Student: How does a small protein grip a surface that combines greasy side chains, an acidic patch and an open strand edge? That is the problem posed by our target, a DUF960 domain-containing protein from Eubacteriales.

Its sequence is: MFDKERYITRGIMEQINPLIYLILWEMLDEKDVEEKDYLQVFDLKISEEEEGLQEIIHTQEKYNNSMKFYTNFGVNAKVYVIDTGESETMFLEGEL

The starting minibinder, 81 residues long, is: QKVTPEEVQELKEAVMEYGAEVARRFNGEDADGGEFRVFRSEEFREILRELIKVMQAIANGDNPSEESLERVRQRFREFAQ

Folding the sequences together gives this model.
């Protein structure tokens, strides 16, 4: 699972800086996840307490992880990645 | 070996500049059927993983490893060419 061709939607391409969505893909590929669900959830929040700080919470049923980093391209968004058996697609909440 | 506050600030600036360069290189890729294929290169992913380690260390108030620092610096030298 999650070893197929990868796609992003127009919403992702237009609203999420490429460095950020590439980071999401790397979080998904982290080997610490013992079992991967077909659906991966990323909660992206710009910190209210520290300027320029992007926070990301990655969750699936049996796992969560977080990351933070400074960026000029921060965004508030909920992002999903789904493995359909044929491909892997990243999309924004509300696109489907 | 100890990383100075000036070196930490330089790394923050380098990381942000690298992110801007990545955005310029991969922005605007047109798609067939409303979905866009994600660029993949194992060499690029290795560099990206080292950058992520540096970015996380800086945000967590830690010192990045010397090895990660050198790889990030090398990547910027390559971009400057």
């Amino acid at each position: 699972m999650f070893d197929k061709e990868r796609y992003i939607t127009r919403g992702i391409m237009e609203q999420i800086n490429p460095l950020i969505y590439l980071i999401l893909w790397e979080m998904l590929d982290e080997k610490d996840v013992e079992e991967k669900d077909y659906l991966q959830v990323f909660d992206l929040k710009i910190s209210e307490e520290e300027e320029g700080l992007q926070e990301i919470i990655h969750t699936q049923e049996k796992y969560n992880n977080s990351m933070k980093f400074y960026t000029n391209f921060g965004v508030n968004a909920k992002v999903y990645v789904i493995d359909t058996g044929e491909s892997e697609t990243m999309f924004l909440e509300g696109e489907l | 070996q100890k990383v100075t506050p000036e070196e930490v600030q330089e790394l923050k600036e380098a990381v942000m500049e690298y992110g801007a360069e990545v955005a310029r290189r991969f922005n605007g890729e047109d798609a067939d059927g409303g979905e866009f294929r994600v660029f993949r290169s194992e060499e690029f992913r290795e560099i990206l993983r080292e950058l992520i380690k540096v970015m996380q260390a800086i945000a967590n108030g830690d010192n990045p490893s010397e090895e990660s620092l050198e790889r990030v610096r090398q990547r910027f030298r390559e971009f400057a060419q």

Tutor: The binder pairs a strand with that edge and lays two helices against the neighboring surface. Every structure and binding verdict here is a computed prediction, not a measurement. Each candidate carries one or more swaps in the binder and is compared with its parent, the current lead.

Student: Begin with E35D/F44Y/Q56M. Binder Glu35, Phe44 and Gln56 rest on target Tyr7, Leu22 and Met67, respectively. Which is predicted to bind more strongly, this candidate or the start?

Tutor: The start, by a wide margin. The candidate has no reliable modeled placement. Adding a hydroxyl beside greasy target Leu22 may be costly, but the three swaps can't be separated.

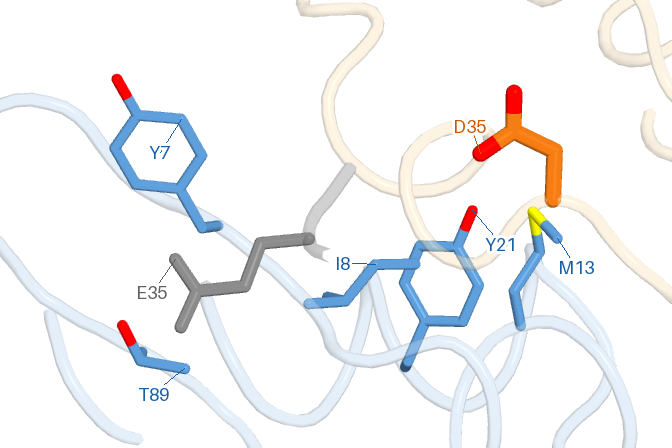
E35D near target Tyr7 and Ile8, with the candidate overlaid on the earlier pose, the old side chain gray, the new one orange and target residues blue. Dashes in these pictures mark polar contacts in a single prediction; the discussion ignores those that don't recur across predictions.

Student: In A20Q/A23V/F36M, binder Ala20 has no steady partner and Ala23 touches target Pro18. Binder Phe36 pairs its backbone with target Ile8 and lies against target Thr9, Arg10 and Met13. Is this candidate predicted to be the better binder?

Tutor: No, comparable, so the start stays. Binder Gln20 reaches target Phe73, Val23 only grazes the surface, and Met36 keeps the backbone bond while touching target Ile8 and Met13. Gains and losses may cancel.

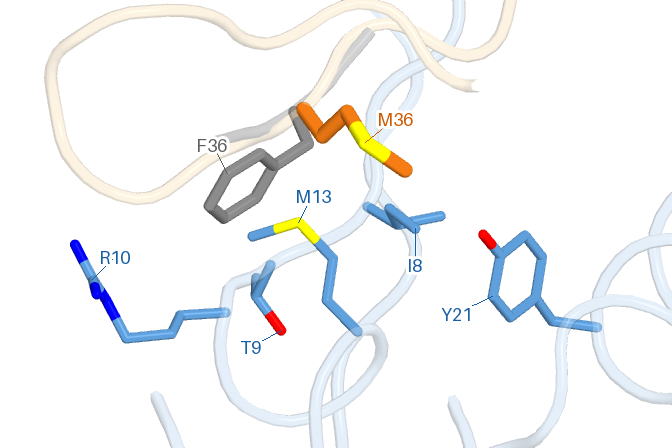
F36M beside target Ile8, Thr9, Arg10 and Met13.

Student: Binder Gly19, in the first helix, just brushes target Asn17 and Leu19. Give me a call on G19M: keep, cut or indifferent?

Tutor: Keep; predicted binding improves, making this the current lead. Met19 reaches target Leu22, while binder Lys12 and Arg45 gain packing against target Leu19 and Asp29, respectively. Methionine probably fills a hydrophobic gap, and it also suits a helix better than flexible glycine does.

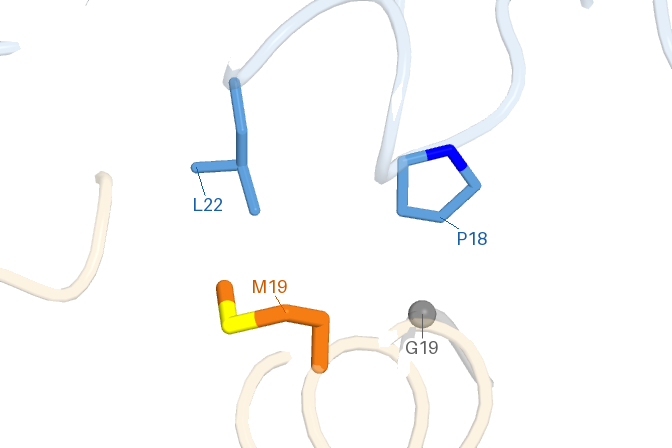
G19M near target Pro18 and Leu22, with the old binder overlaid on the new pose.

Student: Binder Phe44 meets target Leu22, binder Met55 meets target Leu19 and Phe69, and binder Ala59 sits against target Lys68, Phe69 and Tyr70. Does F44W/M55F/A59M strengthen the hold?

Tutor: No, predicted binding gets much weaker, and no convincing complex emerges. All three side chains grow, so crowding is plausible, though I can't single one out.

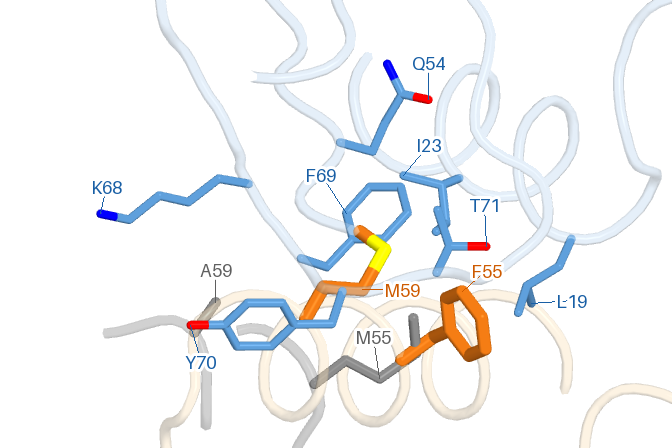
A59M and M55F near target Leu19, Lys68, Phe69 and Tyr70, overlaid on the earlier pose.

Student: In the current lead, binder Arg49 only skims target Glu26. Would R49L compromise the hold?

Tutor: Yes, the predicted loss is severe, with no dependable bound arrangement. So light a contact doesn't explain it, although a positive charge near the acidic patch may matter even at a distance.

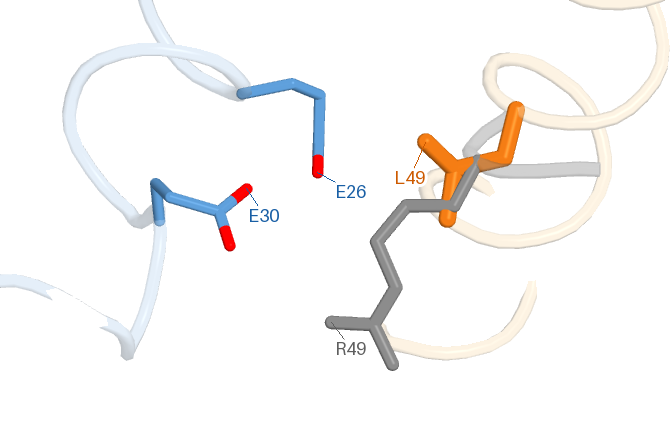
R49L beside target Glu26 and Glu30.

Student: Binder Arg45 forms salt bridges with target Glu26 and Asp29. How does R45Y rank against the current lead?

Tutor: The current lead is predicted to bind far more strongly. Tyr45 hydrogen-bonds to target Arg6, but both bridges vanish, and binder Leu48 loses touch with target Glu26. A neutral ring apparently can't replace a cation beside those carboxylates.

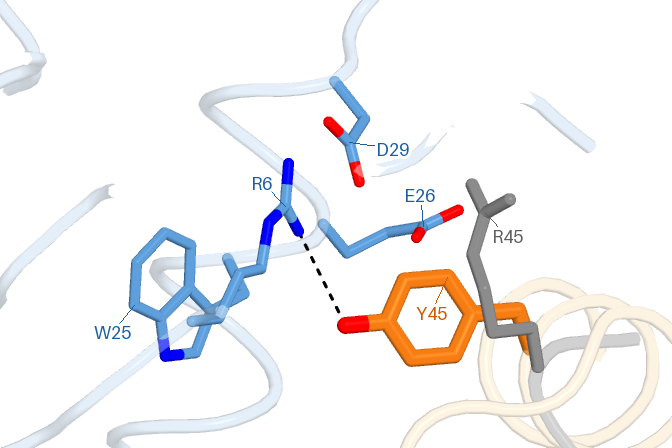
R45Y among target Arg6, Trp25, Glu26 and Asp29.

Student: Binder Asn60 makes only glancing contact with target Lys68. Is N60I predicted to be the better binder?

Tutor: No, far worse, and its position on the target becomes uncertain. Isoleucine replaces a polar amide with a branched hydrocarbon, but the contacts leave this large drop unexplained.

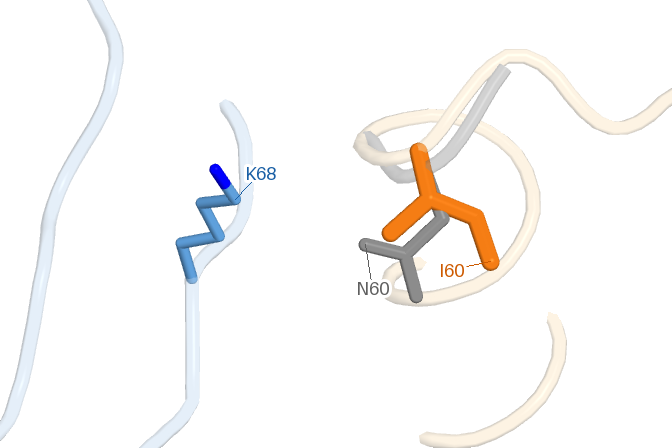
N60I beside target Lys68.

Student: Back to binder Glu35, which leans on target Tyr7. Keep or cut E35Q, or is it indifferent?

Tutor: Indifferent; predicted binding is flat, so it isn't carried forward. Gln35 leans on the same ring, suggesting that this contact doesn't need a negative charge.

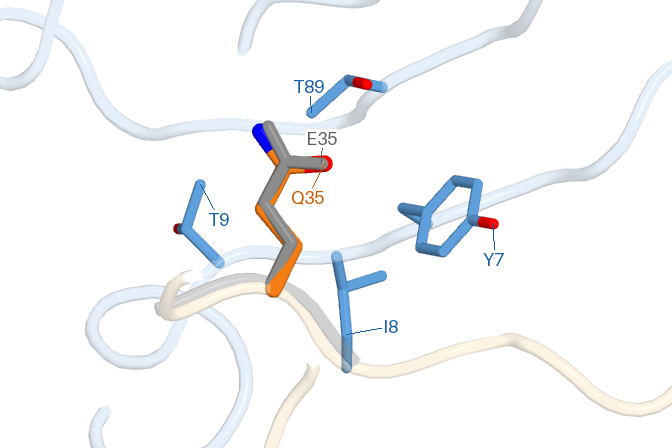
E35Q near target Tyr7, Ile8, Thr9 and Thr89.

Student: Binder Pro5, early in the first helix, has no lasting target contact. Does P5M strengthen the grip?

Tutor: No, modeled binding stays roughly where it is, and proline remains. Met5 finds no steady partner either, probably because it lies outside the interface.

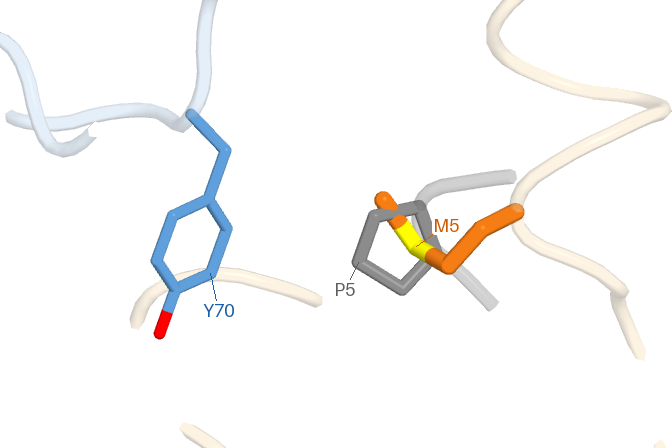
P5M shown with target Tyr70.

Student: Consider M16A/D32N/F36Y. Binder Met16 now touches target Asn17 and Phe73, binder Asp32 has no regular partner, and binder Phe36 still lies along target Ile8, Thr9, Arg10 and Met13. Would these swaps compromise the hold?

Tutor: Unlikely; it is predicted to tighten, and all three enter the current lead. Ala16 only grazes the target, Asn32 stays free, and Tyr36 preserves phenylalanine's contacts. Binder Gln9 gains contact with target Asn72. Trimming position 16 may let the first helix settle differently, but no single swap can take the credit.

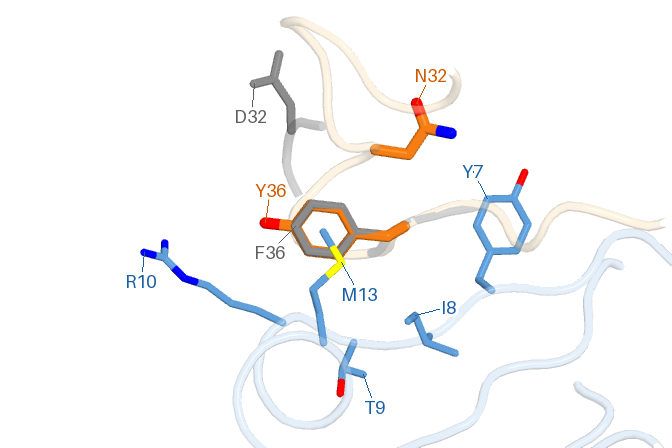
F36Y and D32N with target Tyr7, Ile8, Thr9, Arg10 and Met13.

Student: Binder Lys12 lies against target Leu19 and hydrogen-bonds to the backbone of target Tyr70. Which binds more strongly, K12A or the current lead?

Tutor: K12A appears stronger in the prediction and becomes the current lead. Ala12 hardly reaches target Leu19, and binder Gln9 loses its packing with target Asn72, but binder Glu13 now meets target Phe73. Perhaps shedding a long, charged side chain lets the helix seat better, outweighing the lost hydrogen bond.

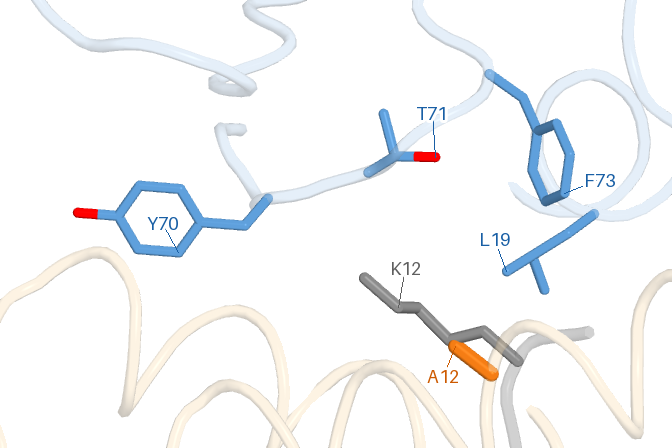
K12A near target Leu19, Tyr70, Thr71 and Phe73.

Student: Binder Gly34 skims target Ile8, Thr9 and Arg10. Binder Val38 pairs its backbone with target Arg6 and also touches target Tyr7 and Trp25, while binder Met55 rests on target Phe69. Is G34D/V38I/M55K predicted to bind better?

Tutor: No, much worse. Yet Asp34 gains a backbone bond to target Arg10, and Lys55 adds target Leu19 and a bond to the backbone of target Tyr70. Ile38 keeps its pairing but trades target Trp25 for Ile8 and Tyr21. Partly burying new charges may cost more than the added bonds repay, though the blame can't be divided.

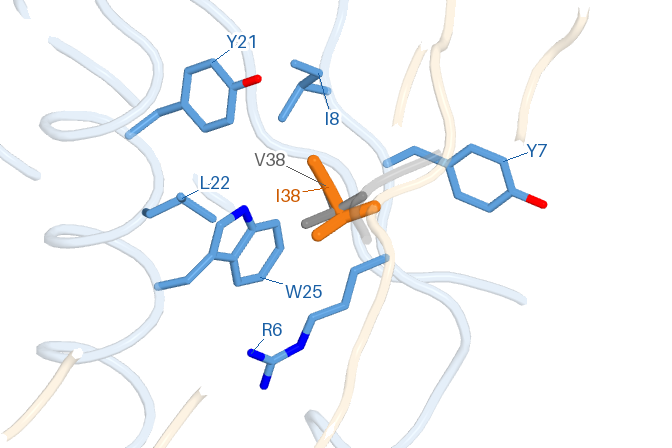
V38I among target Arg6, Tyr7, Ile8, Tyr21 and Trp25.

Student: Binder Gln9 now lightly touches target Thr71 and Asn72. What's your call on Q9D?

Tutor: Indifferent; computed binding is level, and glutamine stays. Asp9 merely brushes target Tyr70 and Asn72, so this position seems peripheral.

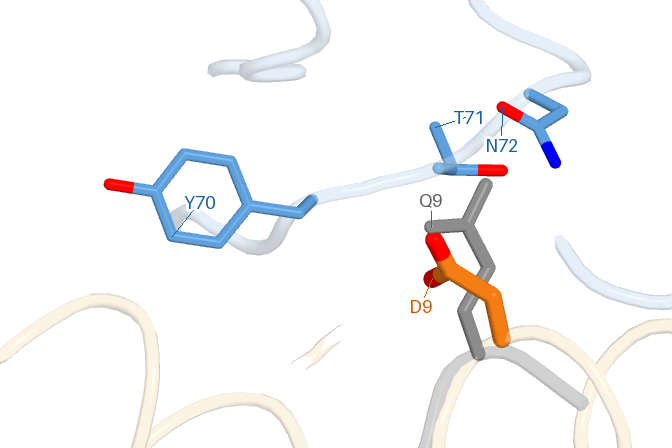
Q9D near target Tyr70, Thr71 and Asn72.

Student: Binder Ile52 nestles against target Ile23, Glu26 and Met67. Does I52Y strengthen the hold?

Tutor: No, it is predicted to weaken. Tyr52 keeps those neighbors, adds target Leu19 and Leu22, and hydrogen-bonds to the backbone of target Leu19 and Ile23. Binder Arg49 also gains a salt bridge to target Glu30. Despite these additions, the mostly greasy site may suit a compact hydrocarbon better than a large ring with a polar tip.

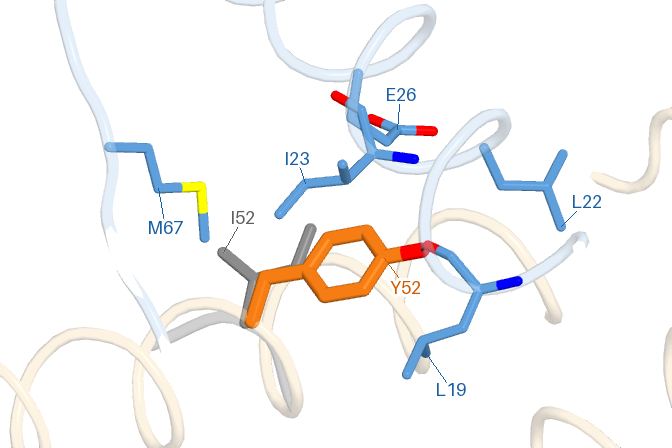
I52Y among target Leu19, Leu22, Ile23, Glu26 and Met67.

Student: What about M55K alone, where binder Met55 contacts target Phe69? Would that compromise the hold?

Tutor: Yes, a weaker hold is expected. Lys55 retains that contact and bonds to the backbone of target Tyr70, which probably fails to repay pulling its charge out of water. The drop is smaller than with G34D/V38I/M55K, suggesting that one or both of the other swaps add harm there.

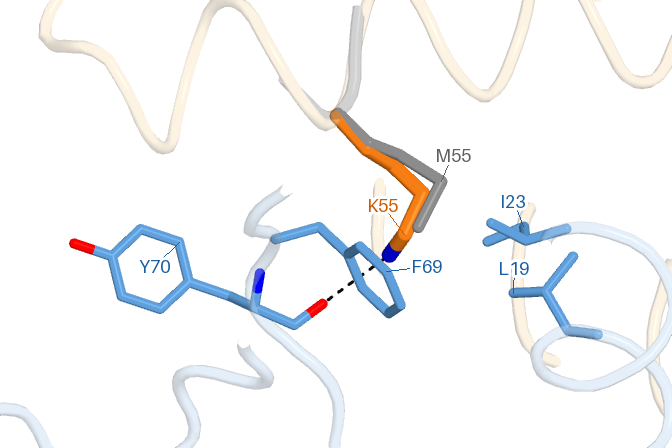
M55K near target Leu19, Ile23, Phe69 and Tyr70.

Student: Binder Arg37 forms a salt bridge with target Glu5 and lies on target Tyr7. Rank R37K against the current lead: which is stronger?

Tutor: Neither; they look equivalent in the prediction, so arginine stays. Lys37 preserves both interactions, and either long, positive side chain seems to serve.

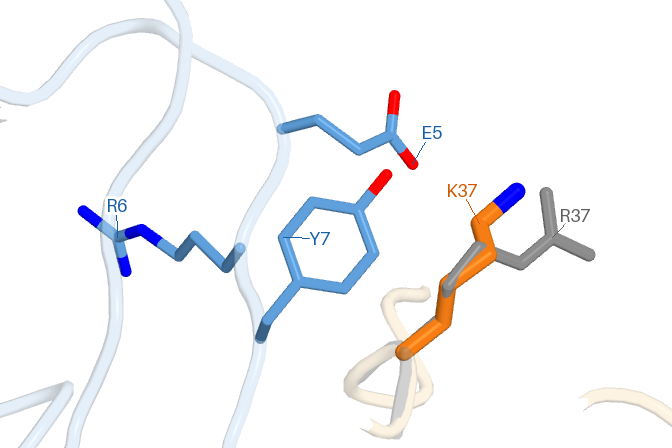
R37K beside target Glu5, Arg6 and Tyr7.

Student: Binder Leu48 touches target Leu22 and Glu26, binder Met55 touches target Phe69, and binder Ala59 touches target Lys68 and Tyr70. Is L48T/M55H/A59N predicted to be the better binder?

Tutor: No, far worse. Thr48 meets target Leu22 and Ile23, His55 stays on target Phe69, and Asn59 bonds to the backbone of target Lys68. Binder Arg49 gains packing with target Glu26, but binder Gln56 and Ile58 lose target Met67 and Tyr70, respectively. Together, the more polar side chains may unseat this end of the second helix.

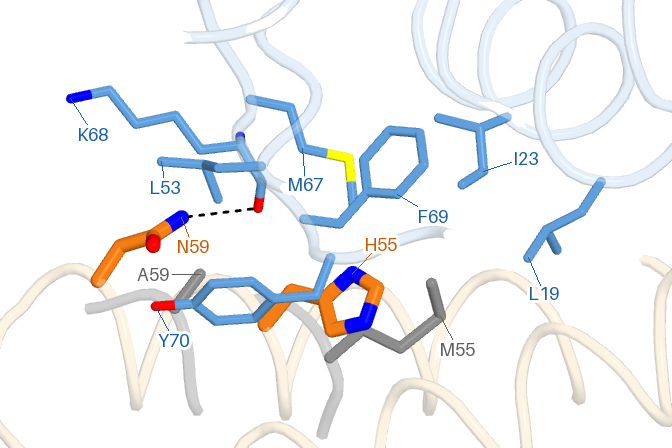
M55H and A59N near target Met67, Lys68, Phe69 and Tyr70.

Student: Which design comes out best overall?

Tutor: The one carrying K12A/M16A/G19M/D32N/F36Y. It is predicted to bind far better than the start, with a confidently modeled interface.

Its sequence is: QKVTPEEVQELAEAVAEYMAEVARRFNGEDANGGEYRVFRSEEFREILRELIKVMQAIANGDNPSEESLERVRQRFREFAQ

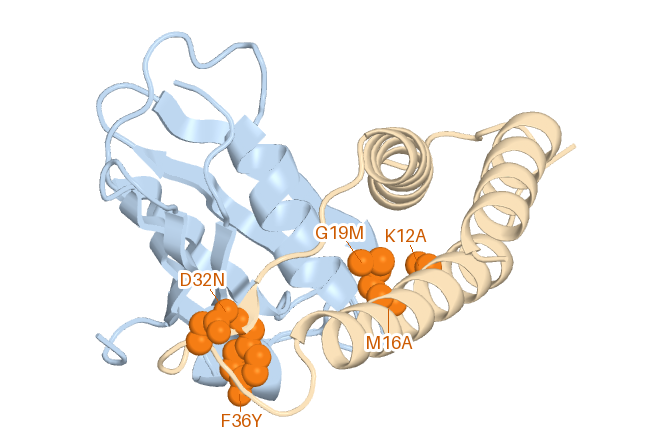
The final complex, with the target pale blue, the binder pale orange and side chains that differ from the start as orange spheres.

Student: So what does this target want from a binder?

Tutor: Along the strand edge, the predictions favor backbone pairing from binder positions 36 and 38 to target Ile8 and Arg6, with tyrosine and valine there in the best design. Binder position 35 accepts glutamate or glutamine, and 37 accepts arginine or lysine opposite target Glu5.

On the binder's first helix, they favor methionine at 19, reaching target Leu22, and a small residue at 12. Alanine at 16 is supported only as part of a group. On the second, they favor arginines at 45 and 49 facing the target's acidic patch around Glu26 and Asp29, alongside nonpolar Leu48, Ile52, Met55 and small Ala59. Binder Phe44 and Asn60 are best retained too, though the reasons are less clear.

Avoid removing those positive charges or adding bulk or polarity to the second helix's greasy face. Even with extra hydrogen bonds, such candidates are predicted to bind more weakly.